Shaping a minibinder against an elongation factor G-like domain

A phenylalanine stands on a strand amid methionines, leucines and an isoleucine, forming a greasy surface bordered by charged side chains. This is the binding site on our target, an elongation factor G-like domain-containing protein from Pseudomonadota.

The target sequence is: MLLFSFFPSPIDVPAVEGLERGDAPAKREASDGEKFSALAFKLMTDPFVGQLTFLRVYSGVLKSGDSVLNPTRGKKERVGRILQMHANNREEISELMAGDIAAAVGLKDVPQRGNFCDSDAEIVLKK

The starting binder, of 86 residues, is: EESLTKRDLRNIIRLYESLARDHLERNPSVERIFRDFQQKMDAVQRRVDGEPADELPDDFFEELDDIFEDFLERVERRERRERRRQ

Every structure and every gain or loss in binding described here comes from calculation, and none has been checked by experiment.

The binder lays helix 1 across that phenylalanine, target F54, with support from helix 3. Each design is compared with the baseline, the best binder up to that point. Swapped residues always belong to the binder, and the partners they touch belong to the target.

We begin with I12T+L19R+E69M+L72F. I12 rests on F54 and I101, L19 meets V49, and E69 and L72 only graze the target. The design is predicted to bind far worse, and the complex cannot be modelled reliably. Polar and charged groups at two hydrophobic contacts are a plausible cause.

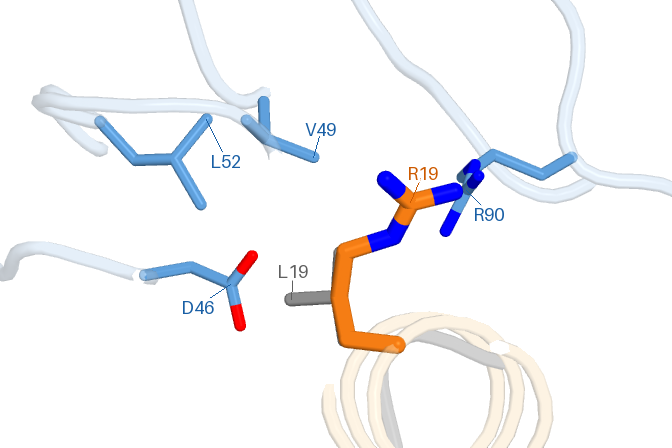
L19R overlaid on the baseline pose near target V49 and L52, with the old side chain gray, the new one orange and target residues blue. These views use one predicted model apiece and draw its polar contacts as dashes; some don't hold up in repeat predictions, and the text doesn't count them.

In E2G+D22E+F61I+E69L, E2 hydrogen-bonds to Y58, D22 forms a salt bridge with R90, F61 lies against F41 and K42, and E69 skims M44. The combination is predicted to be neutral, so the baseline stays. E22 reaches both R90 and R81, and L69 meets M44, while the Y58 bond and position 61's contact with F41 disappear. Gains and losses may cancel.

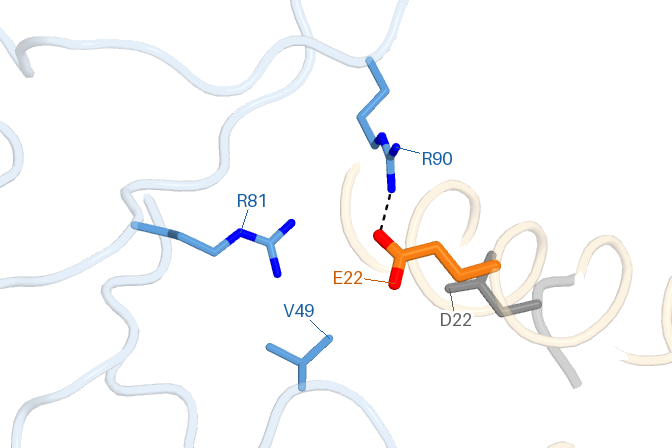
D22E with target R81 and R90.

E2Y+D8N+D22N replaces three acids: E2 at Y58, D22 at R90, and D8, which pairs with R56 and touches I101 but sits near the like-charged D100. This is predicted to impair binding. Y2 finds F41, but neither asparagine can form a salt bridge, which probably outweighs that gain.

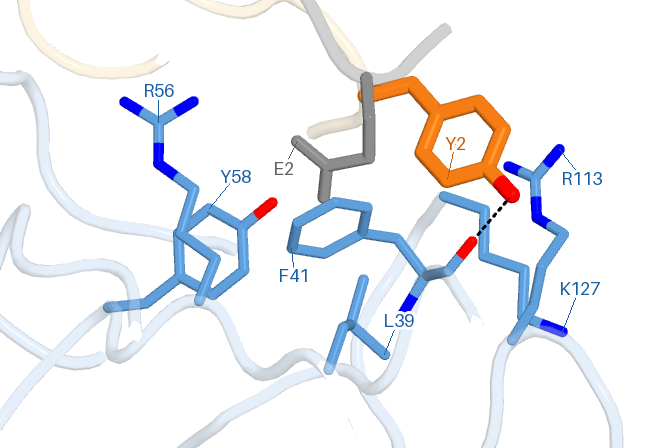
E2Y with target F41, R56 and Y58.

E2K+D8R+N11A+R14G again alters the partners of Y58 and R56. It also changes N11, which brushes M85, and R14, which leans on M85 and hydrogen-bonds to the A87 backbone. The calculation strongly disfavors it and finds no dependable binding arrangement. Placing positive charge beside target R56 is a likely liability.

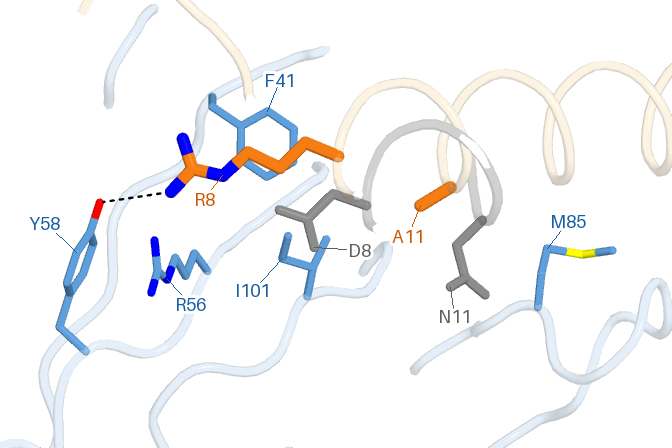
D8R and N11A with target R56, M85 and I101.

Next, D8E+L19W enlarges the acid facing R56 and the leucine touching V49. The design is predicted to bind worse. E8 keeps the salt bridge, and W19 spreads from D46 across F54 to R90, but the binder moves and its L15, Y16 and S18 each lose a contact. The bulky ring may pry its neighbors away.

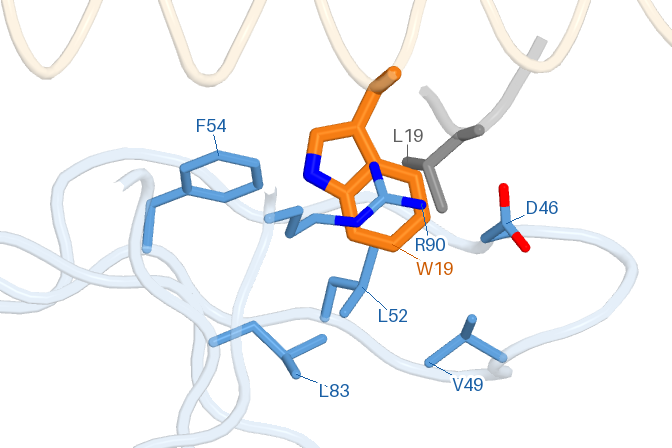
L19W with target V49, L52, F54 and R90.

D8Y+N11A+Y16M changes the acid between R56 and D100, the asparagine near M85, and Y16, which covers M44 and F54. It is predicted to improve binding and becomes the baseline. The binder resettles with Y8 against F41, R56 and I101, and M16 on M44. Binder R7 trades its D100 salt bridge for I101 and a hydrogen bond to the G99 backbone. Better hydrophobic fit may repay the lost charge pairs, though no swap is tested alone.

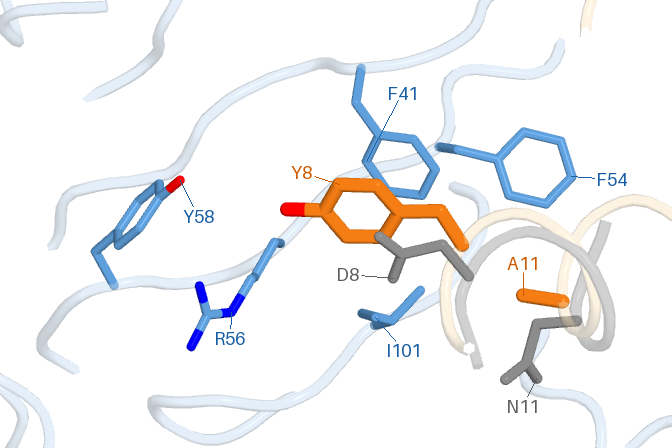
D8Y and N11A with target F41, F54, R56 and I101, the old binder overlaid on the new pose.

R7M+M16F acts on that G99 bond and on the methionine touching M44. The pair is predicted to be strongly deleterious. M7 retains I101 but cannot make the hydrogen bond, and F16 contacts L43 instead of M44. Either loss could be responsible.

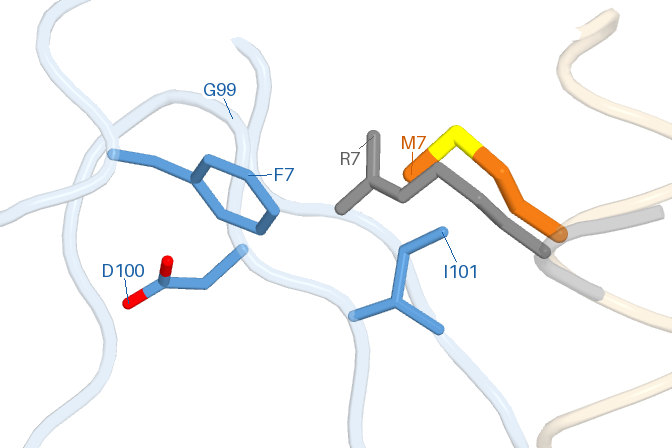
R7M with target G99, D100 and I101.

In I12P+R14E+F68Q, I12 now touches F41, K42 and F54, R14 touches M85 and A87, and F68 rests on M44. Binding is predicted to be far worse. The binder docks differently, with P12 at F4, R56 and I101, E14 at H86 and Q68 at L3. Proline lacks the backbone NH a helix needs and may distort helix 1.

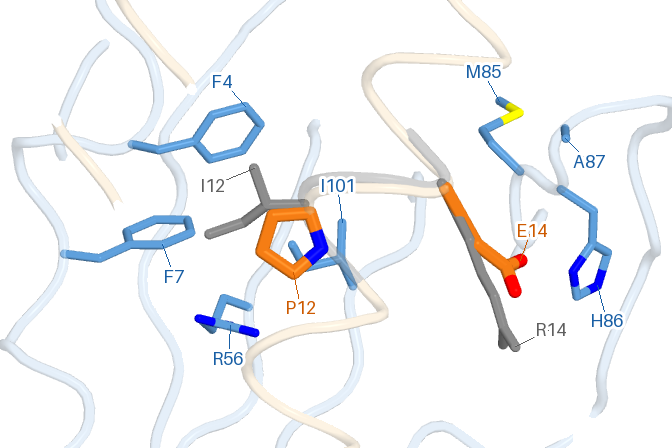
I12P and R14E with target F4, R56 and H86, the old binder overlaid on the new pose.

L15I+E79R changes the leucine lying on L52, F54 and M85, together with a glutamate that has no lasting target contact. The calculation favors this design, and both swaps are carried forward. I15 keeps F54 and M85 and exchanges L52 for R90, while R79 stays off the interface. The isoleucine's shape may fit better, although the charge reversal could act indirectly.

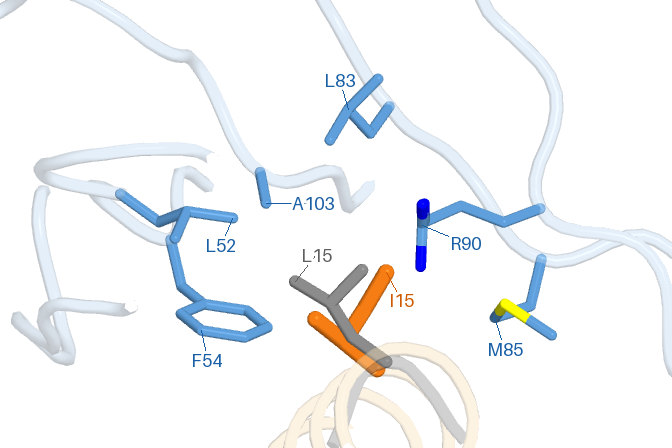
L15I with target L52, F54, M85 and R90.

R14G+F71Y removes the side chain at M85 and A87 and alters a phenylalanine clear of the target. It is predicted to be neutral and is not kept. G14 hardly reaches M85, and Y71 remains clear. The arginine's contacts appear dispensable.

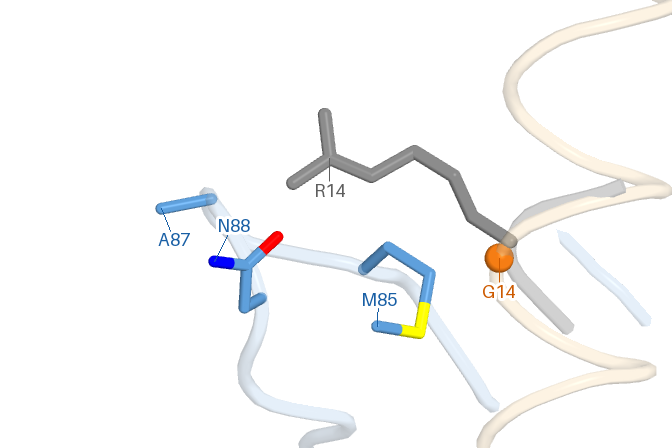
R14G with target M85 and A87.

Now consider L4E+Y8Q+R14G+D59E. L4 touches R56, Y8 spans L39, F41, R56 and I101, R14 holds M85 and A87, and D59 makes no regular contact. The design is predicted to bind better and takes over as the baseline. E4 forms a salt bridge with R56, Q8 keeps only F41, and binder A11 settles onto F54. The new charge pair is a reasonable explanation, but the swaps cannot be separated.

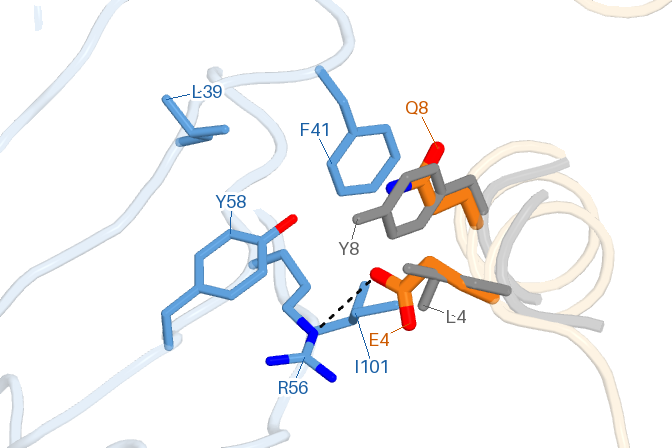
Y8Q and L4E with target F41, R56 and I101.

E4A+I12R changes that R56 partner and the isoleucine at F41, K42 and F54. It is predicted to impair binding severely. A4 leaves the target, R12 lies on F41 and F54, and the binder slides, costing its R7 the G99 bond. The missing salt bridge and a charge on a hydrophobic surface probably both hurt.

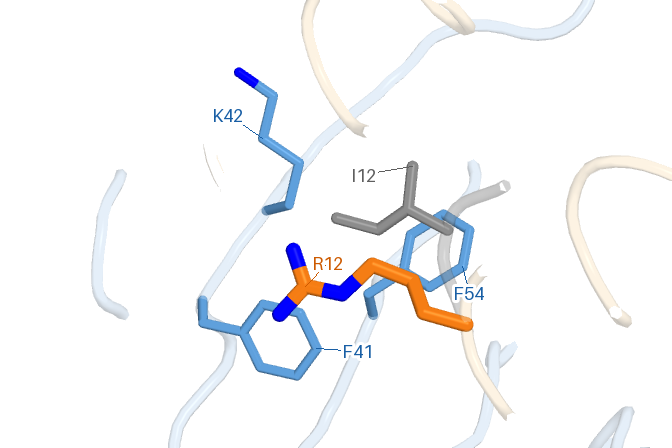
I12R with target F41, K42 and F54.

In I15V+D22T+R26K+F68M, I15 touches F54, L83, M85 and R90, D22 pairs with R90, R26 meets F48 and F68 meets M44. The set is predicted to be deleterious. K26 and M68 keep their partners, but V15 reaches only F54 and A103, T22 cannot form the salt bridge, and binder S18 loses its hydrogen bond to R90. A looser hold on R90 is the likely cost.

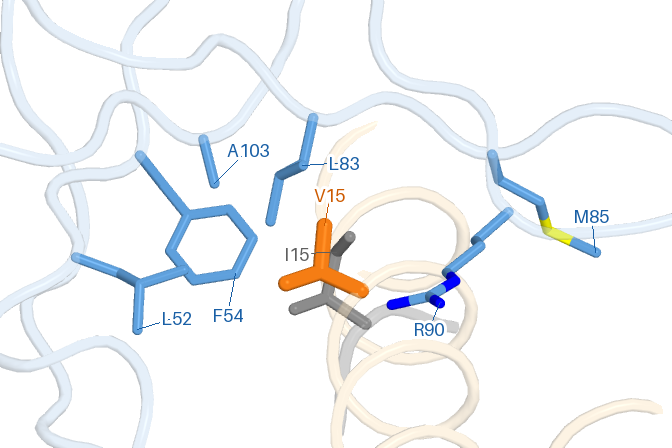
I15V with target F54, L83, M85 and R90.

Q8M+G14T+H23N+L72K alters Q8 at F41, G14 near M85, L72 at P47, and H23, which hydrogen-bonds to D46 and lies against P47 and F48. The calculation disfavors it heavily. As the binder repositions, M8 adds R56, T14 meets M85 and K72 bonds to the T45 backbone, but N23 loses the loop entirely. That suggests the histidine is an anchor.

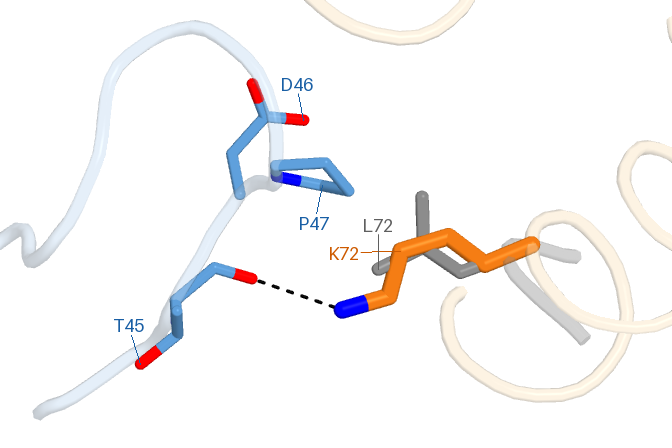
L72K with target T45, D46 and P47.

A11K+I12Y+H23T replaces two residues resting on F54 and the same histidine. It is predicted to bind far worse, with no trustworthy model of the complex. Larger side chains may crowd F54, and threonine may be too short to reach the loop.

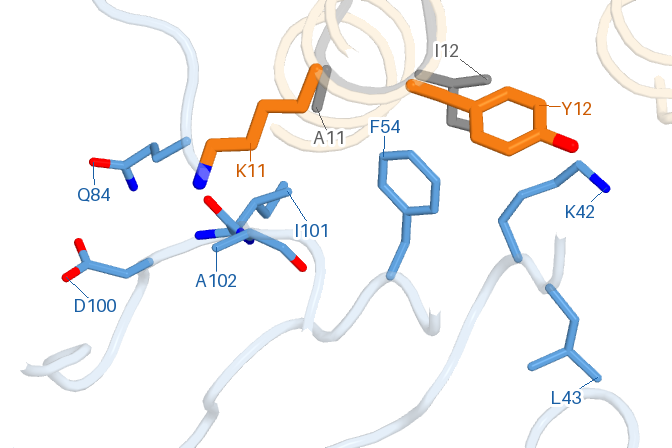
I12Y and A11K overlaid on the baseline pose near target K42, F54 and I101.

I12V+F61S trims the isoleucine at F41, K42 and F54, and a phenylalanine that now only brushes K42. The pair is predicted to be neutral, leaving the baseline in place. V12 keeps K42 and F54, and S61 hydrogen-bonds to K42. Valine apparently preserves enough of isoleucine's compact, hydrophobic character.

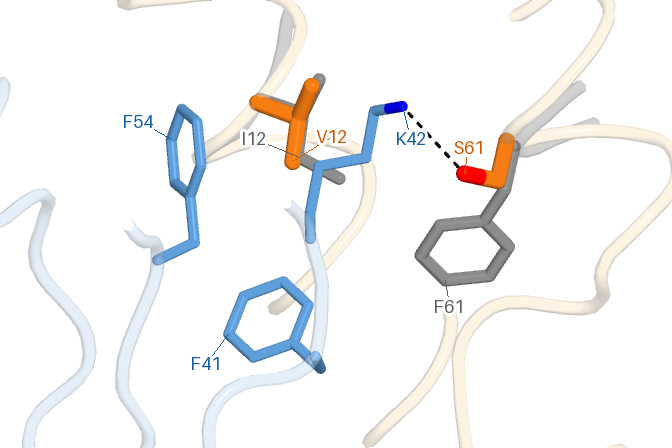
I12V and F61S with target F41, K42 and F54.

The best design overall carries L4E+D8Q+N11A+R14G+L15I+Y16M+D59E+E79R relative to the start. It is predicted to bind far better than the starting binder, and its interface is modelled with confidence.

Its sequence is: EESETKRQLRAIIGIMESLARDHLERNPSVERIFRDFQQKMDAVQRRVDGEPADELPDEFFEELDDIFEDFLERVERRRRRERRRQ

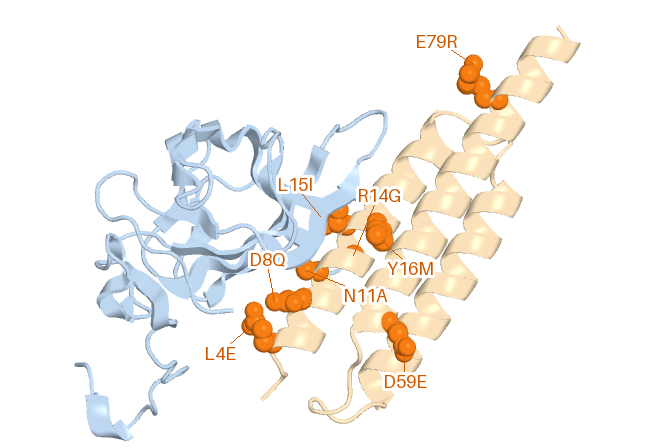
The final complex, with the target pale blue, the binder pale orange and side chains that differ from the start as orange spheres.

What does this target want? The predictions favor compact hydrophobic side chains over target F54: alanine at binder position 11, isoleucine or valine at 12, and isoleucine at 15. Beside them, binder M16 and F68 cover target M44, and binder L19 meets target V49. Around that center, they favor acids at 4 and 22 for target R56 and R90, arginine at 7 for the target's G99 backbone, and histidine at 23 for its D46 to F48 loop. Positions 14 and 61 appear to need no large side chain.

The calculation disfavors designs with charge, polarity, proline or an aromatic ring at 12, arginine or tryptophan at 19, arginine at 8 beside target R56, or a lost acid at 22 or histidine at 23. Because every design combines swaps, these preferences are inferences from the overall pattern.